# Reshaping a nanobody against acyl-CoA binding protein 3

How does a binder grip a surface where oily aromatic rings lie among charged and polar side chains? Covering the rings sheds water favourably, but burying their polar neighbours costs energy unless they find new partners. That is the problem posed by this largely helical site on acyl-CoA binding protein 3, isoform A, from Cyclorrhapha.

Target sequence: MVSFEEATELANKFTKKPTDAEFLEFYGLFKQATVGDVNIEKPGALALKDKAKYEAWSSNKGLSKEAAKEAYVKVYEKYAPKYA

Starting nanobody: AVQLQASGGGFVQPGGSLRLSCAASGFTSSFSSGGWFRQAPGKEREFVSAIDFDFDTTYYADSVKGRFTISRDNSKNTVYLQMNSLRAEDTATYYCARSKGLGFFLIRRPEEYDVWGQGTQVTVSS

Every structure and outcome here is a model's prediction, plausible but never verified by measurement. Numbering runs sequentially along each chain, without an antibody scheme. Residues are the binder's unless marked as the target's, and each round mutates the running best, initially the starting nanobody.

## Arginine in place of Thr57, phenylalanine in place of Leu102

Thr57, in the CDR2 loop, has no steady partner; Leu102, in CDR3, touches target Asp20 and Phe23. What does this pair do to complex formation?

Complex formation is predicted to be favoured, and both mutations carry forward. Arg57 meets target Phe30, while Phe102 adds target Leu24, Lys49 and Lys53. The broader ring may fill the space better, though neither mutation is tested alone.

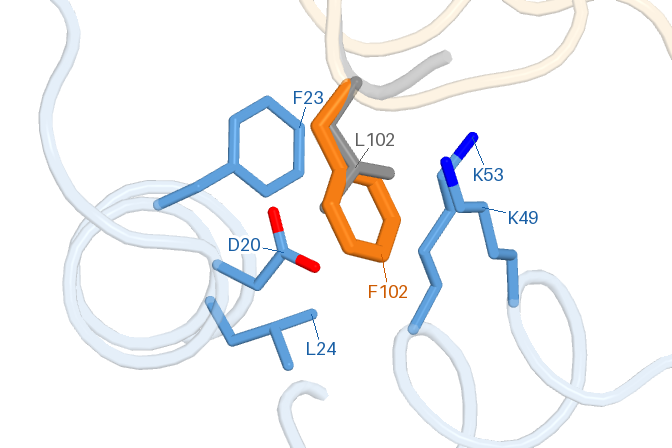
Phenylalanine (orange) in place of Leu102 (gray), with target Asp20, Phe23, Leu24, Lys49 and Lys53 (blue). Dashes in these pictures mark polar contacts in a single prediction; some don't hold up in repeat predictions, and the text doesn't count them.

## Tyrosine in place of Asp54, methionine of Phe55, glutamine of Tyr59, lysine of Phe102

Asp54 forms a salt bridge with target Lys53, Phe55 nestles against target Phe23, Phe26, Tyr27 and Phe30, and Tyr59 hydrogen-bonds to target Asn12. Does the nanobody bind better with these and Phe102 replaced?

No, it is predicted to bind far worse, and no reliable pose emerges. Losing aromatic packing and a salt bridge together is a plausible cause.

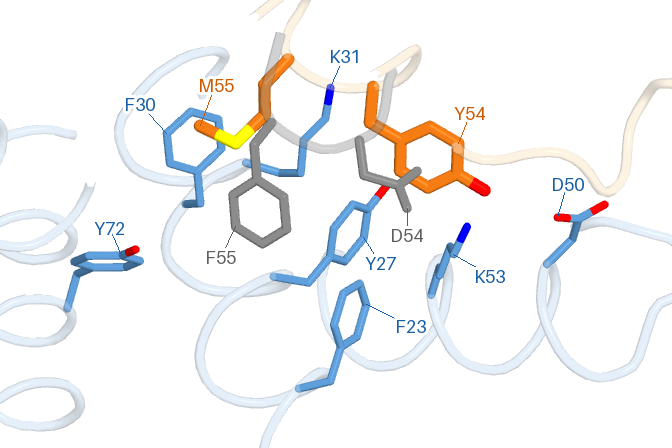
Tyrosine in place of Asp54 and methionine of Phe55, overlaid on the earlier pose near target Tyr27, Phe30 and Lys53.

## Tyrosine in place of Phe53, threonine of Arg57, glycine of Phe104, aspartate of Leu106

Phe53 has no steady contact. Arg57 touches target Phe30, Phe104 target Ala11 and Asn12, and Leu106 target Thr15 and Lys17. Do these mutations strengthen the hold?

No, predicted binding stays roughly where it was, and the running best stands. Tyr53, Gly104 and Asp106 lack steady partners, but Thr57 hydrogen-bonds to target Asn12 and Asp54 reaches target Phe23, perhaps offsetting the losses.

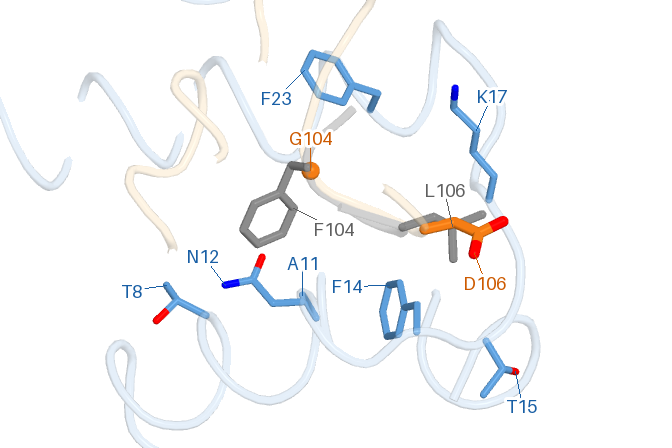
Glycine in place of Phe104 and aspartate of Leu106, near target Ala11, Asn12, Thr15 and Lys17.

## Serine in place of Lys100, isoleucine of Gly103, asparagine of Phe105, glutamine of Leu106

Lys100 grazes target Lys49, Gly103 has no steady partner, and Leu106 touches target Thr15 and Lys17. Phe105 covers a hydrophobic patch of target Ala11, Phe14, Pro18, Phe23 and Phe26. Is this set a help, a hindrance or neither?

A predicted help, and it joins the running best. Asn105 hydrogen-bonds to the target backbone at Phe14 and Lys16, Gln106 rests on target Lys17, and Ser100 and Ile103 make only glancing contact. Phe104 leaves target Asn12 and now covers the hydrophobic patch. The loop may benefit from adding polar bonds while keeping a ring there.

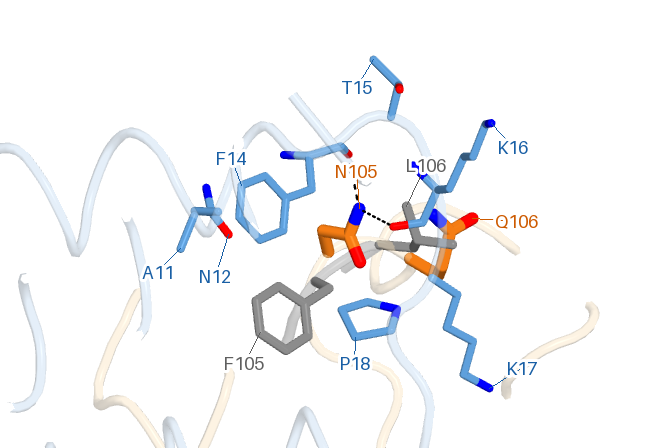
Asparagine in place of Phe105 and glutamine of Leu106, near target Phe14, Lys16 and Lys17.

## Aspartate in place of Ser32, serine of Tyr59, tryptophan of Ser100, lysine of Gln106

Ser32 and Ser100 brush target Lys53 and Lys49 respectively, Tyr59 bonds to target Asn12, and Gln106 touches target Lys17. With these mutations, would binding get stronger?

No, it is expected to weaken. Ser59 loses target Asn12, while the other positions keep similar contacts. That loss may be responsible, as may placing Lys106 beside another positive charge.

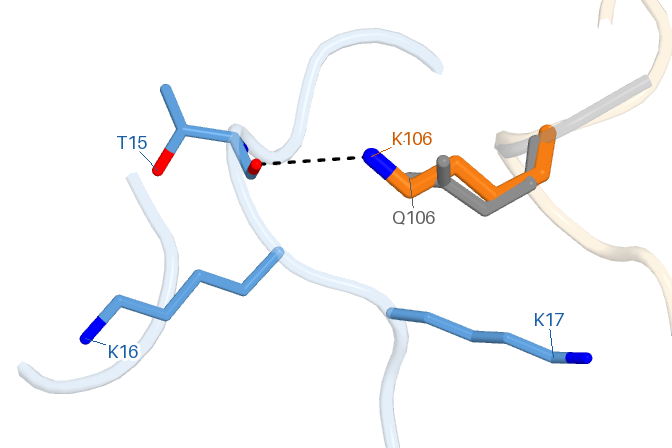
Lysine in place of Gln106, near target Thr15, Lys16 and Lys17.

## Tryptophan in place of Ser30, isoleucine of Phe55, valine of both Gly101 and Phe104

Ser30, in CDR1, hydrogen-bonds to target Asp50, Gly101 skims target Lys49, and both phenylalanines lie against the target's rings. How does complex formation respond?

It is predicted to be strongly disfavoured, with no dependable pose. Smaller, branched side chains may replace flat rings poorly, though blame cannot be apportioned.

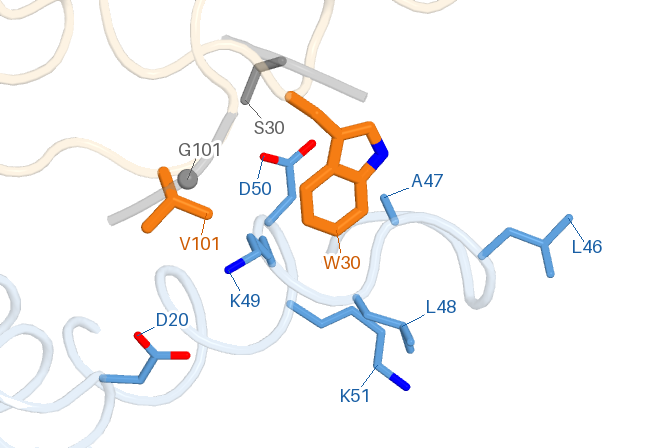
Tryptophan in place of Ser30 and valine of Gly101, overlaid on the earlier pose near target Lys49 and Asp50.

## Leucine in place of Arg57, proline in place of Phe102

Arg57 now touches target Asn12, while Phe102 reaches from target Phe23 across to Lys53. Does this version bind better?

No, modelled binding is far worse, and its placement is uncertain. Proline removes the aromatic ring and constrains the backbone, which could disrupt CDR3; Leu57 may also contribute.

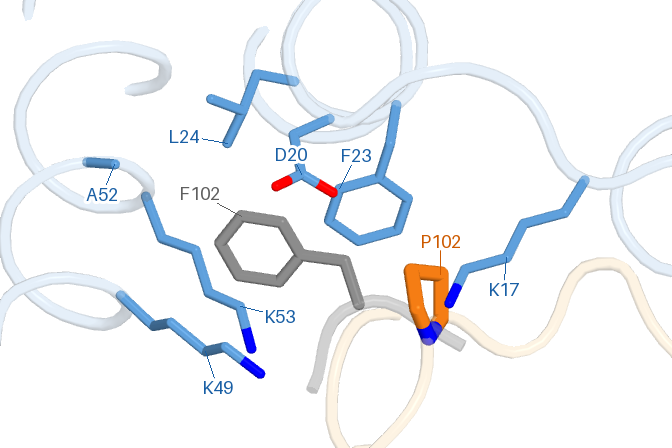
Proline in place of Phe102, near target Phe23, Leu24 and Lys53.

## Glutamate in place of Phe102, leucine of Phe104, tryptophan of Gln106, glutamine of Glu112

Both phenylalanines touch target Phe23 and its surroundings. Gln106 rests on target Lys17, which forms a salt bridge with Glu112. Do these mutations tighten the grip?

No, predicted binding gets much weaker, leaving no trustworthy pose. A charge on a partly oily surface, together with the loss of both rings, is a likely reason.

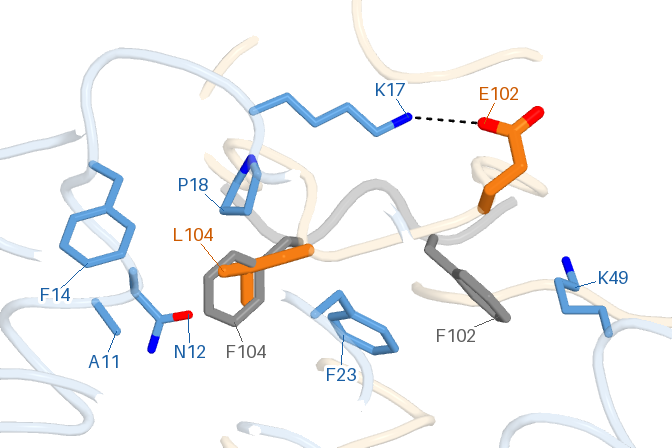
Leucine in place of Phe104 and glutamate of Phe102, near target Phe14, Pro18 and Phe23.

## Threonine in place of Ser30

Ser30 hydrogen-bonds to target Asp50 through backbone and side chain. What is the verdict on threonine: help, hindrance or neither?

Neither, by prediction, so serine stays. Threonine keeps those bonds and adds packing on target Asp50, while Arg57 pairs with target Glu9. The shared hydroxyl probably makes the two interchangeable.

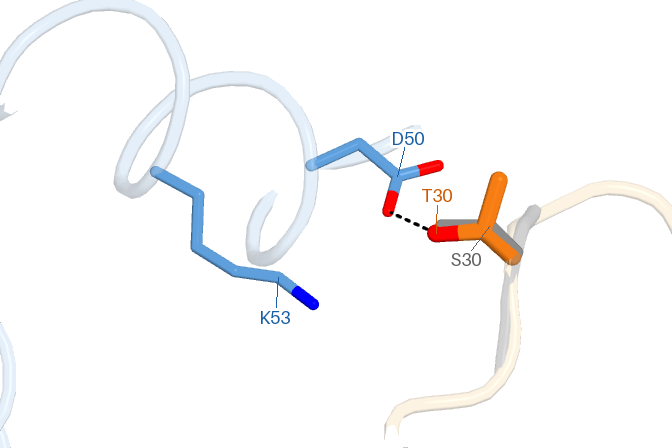
Threonine in place of Ser30, near target Asp50 and Lys53.

## Histidine in place of Phe102

Phe102 contacts target Asp20, Phe23, Leu24, Lys49 and Lys53. If the binder carried histidine, would binding strengthen?

No, it is predicted to weaken. His102 keeps only target Asp20 and Phe23. Its smaller, more polar ring seems less suited to leucine and the lysines' hydrocarbon stems.

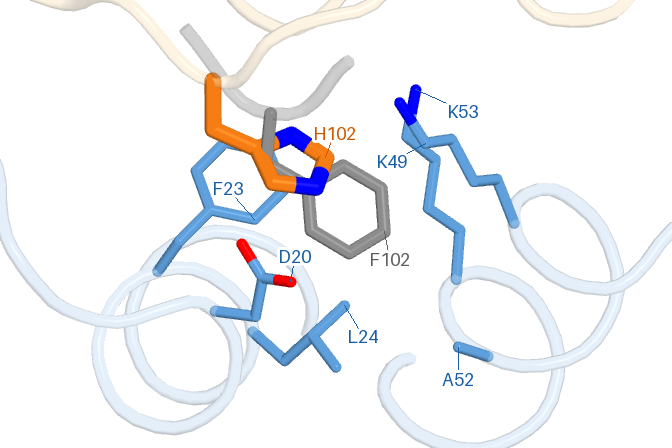
Histidine in place of Phe102, near target Asp20, Phe23 and Leu24.

## Glutamine in place of Phe102

The same phenylalanine links target Phe23 and Leu24 with target Lys49 and Lys53. What should glutamine do to complex formation?

Complex formation is predicted to be disfavoured. Gln102 keeps target Phe23 and makes hydrogen bonds with target Lys17 and the backbone of target Pro18. These apparently cannot repay the lost packing.

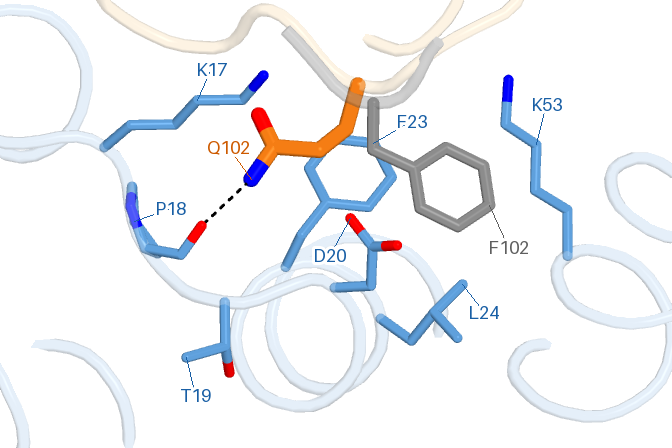
Glutamine in place of Phe102, near target Lys17, Pro18 and Phe23.

## Isoleucine in place of Phe55, lysine in place of Arg57

Phe55 sits in the target's aromatic cluster, and Arg57 touches target Asn12. Is binding better with this pair?

No, computed binding is far worse. The pose shifts: Ile55 touches only target Phe30 and Lys31, Lys57 pairs with target Glu9, and Ser30 loses target Asp50. Phe55 may anchor the binder's orientation, though it is not changed alone.

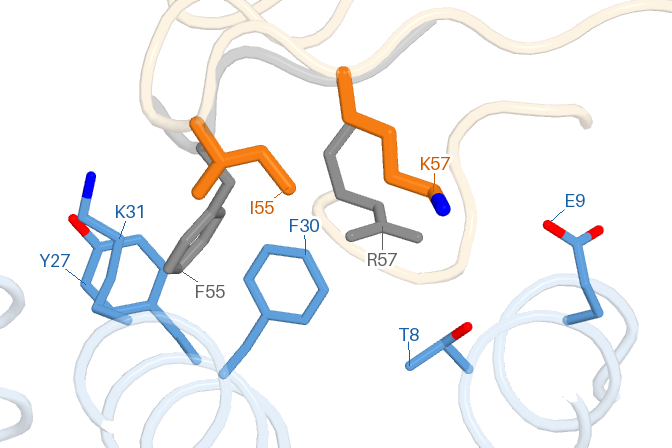
Isoleucine in place of Phe55 and lysine of Arg57, near target Glu9, Phe30 and Lys31, with the old binder overlaid on the new pose.

## Lysine in place of Glu112

Glu112, in CDR3, forms a salt bridge with target Lys17. Does reversing its charge strengthen the hold?

No, modelled binding stays about level, and glutamate remains. The bridge disappears, but Arg57 pairs with target Glu9 and Phe102's backbone bonds to target Lys17, so the bridge seems replaceable.

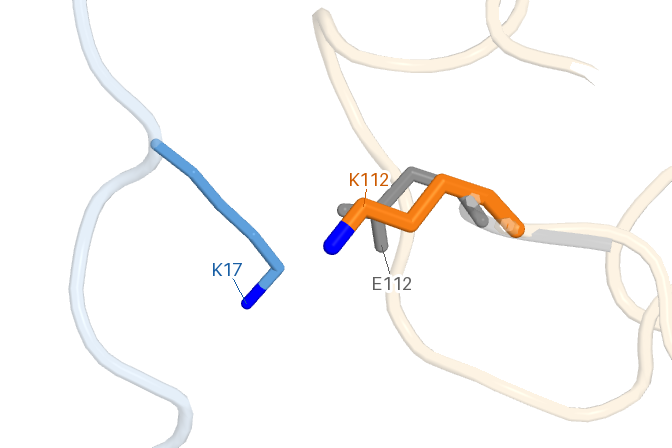
Lysine in place of Glu112, near target Lys17.

## Threonine in place of Arg57, leucine in place of Phe102

Arg57 touches target Asn12, and Phe102 extends from target Asp20 to Lys53. Does restoring the starting residues help, hinder or do neither?

It is a large predicted hindrance. Thr57 only grazes target Asn12, and Leu102 misses target Lys49 and Lys53. Alongside the histidine and glutamine results, this suggests position 102 needs breadth as well as hydrophobicity.

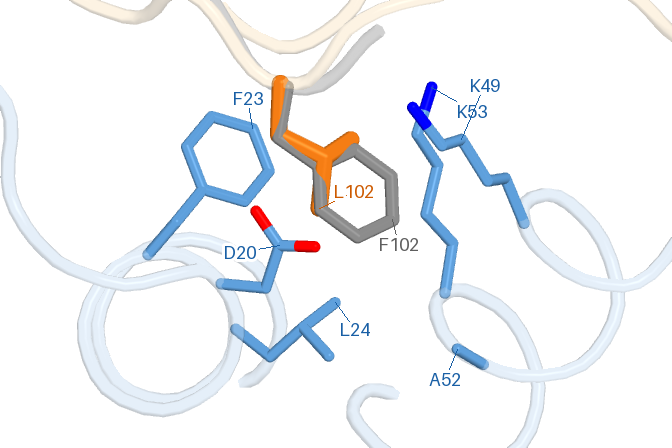
Leucine in place of Phe102, near target Phe23, Leu24, Lys49 and Lys53.

## Asparagine in place of Asp52

Asp52, in CDR2, makes no steady contact with the target. Would binding get stronger with asparagine?

Yes, it is predicted to get much stronger, making a new running best. Asn52 has no steady partner either. Elsewhere, Asp56 meets target Phe30 and Gly101's backbone bonds to target Lys53, while Gln106 and Glu112 release target Lys17. Direct contacts do not explain the gain; removing a charge near Asp54 and Asp56 may settle the loop.

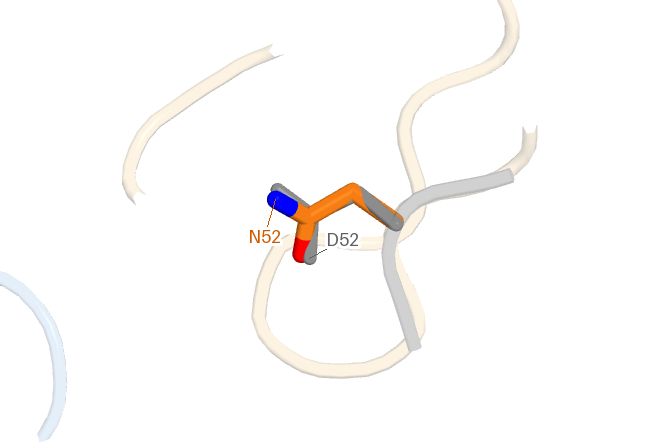
Asparagine in place of Asp52, with no target residue close enough to draw.

## Aspartate in place of Gly101, glutamine in place of Asn105

Gly101's backbone bonds to target Lys53, and Asn105 now bonds to the backbone of target Asn12. How does this pair affect complex formation?

It is predicted to be disfavoured. Asp101 forms a salt bridge with target Lys17 and Gln105 touches target Lys13 and Phe14, but both earlier bonds vanish. The larger side chains may distort the loop's fit.

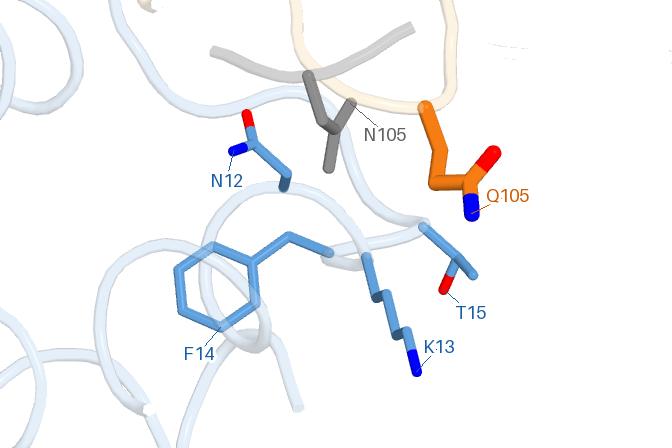
Glutamine in place of Asn105, near target Asn12, Lys13 and Phe14, with the old binder overlaid on the new pose.

## What does this target want from a binder?

The overall best, predicted to bind far better than the start, carries Asn52, Arg57, Ser100, Phe102, Ile103, Asn105 and Gln106.

Final sequence: AVQLQASGGGFVQPGGSLRLSCAASGFTSSFSSGGWFRQAPGKEREFVSAINFDFDRTYYADSVKGRFTISRDNSKNTVYLQMNSLRAEDTATYYCARSSGFIFNQIRRPEEYDVWGQGTQVTVSS

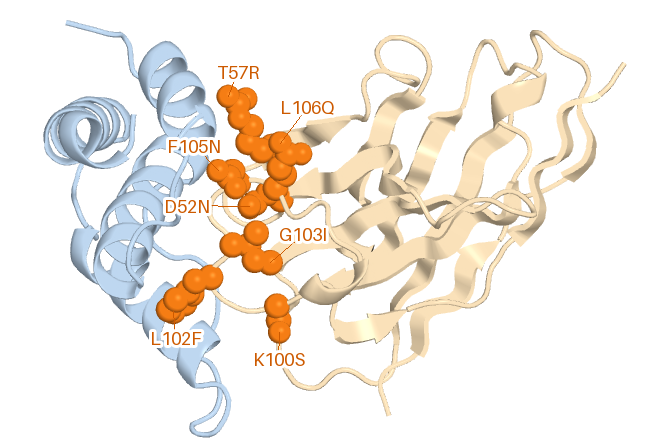
The final complex, with the target pale blue, the binder pale orange and side chains that differ from the start as orange spheres.

The predictions favour an aromatic core around target Phe23: Phe55 towards target Tyr27 and Phe30, Phe102 towards target Leu24, Lys49 and Lys53, and Phe104 towards target Phe14 and Pro18. Support is firmest for Phe102, the only one mutated alone.

Around that core, they favour polar partners: a small hydroxyl side chain at 30 for target Asp50, Asp54 for target Lys53, and Tyr59 and Asn105 for target Asn12, with glycine kept at 101. Neutral asparagine is strongly preferred to aspartate at 52, despite lacking direct contact, while the charge at 112 seems to matter little.

They argue against polar or smaller residues at 102, against isoleucine or methionine at 55 in the combinations tried, and against trading broad ring packing for an extra hydrogen bond or salt bridge.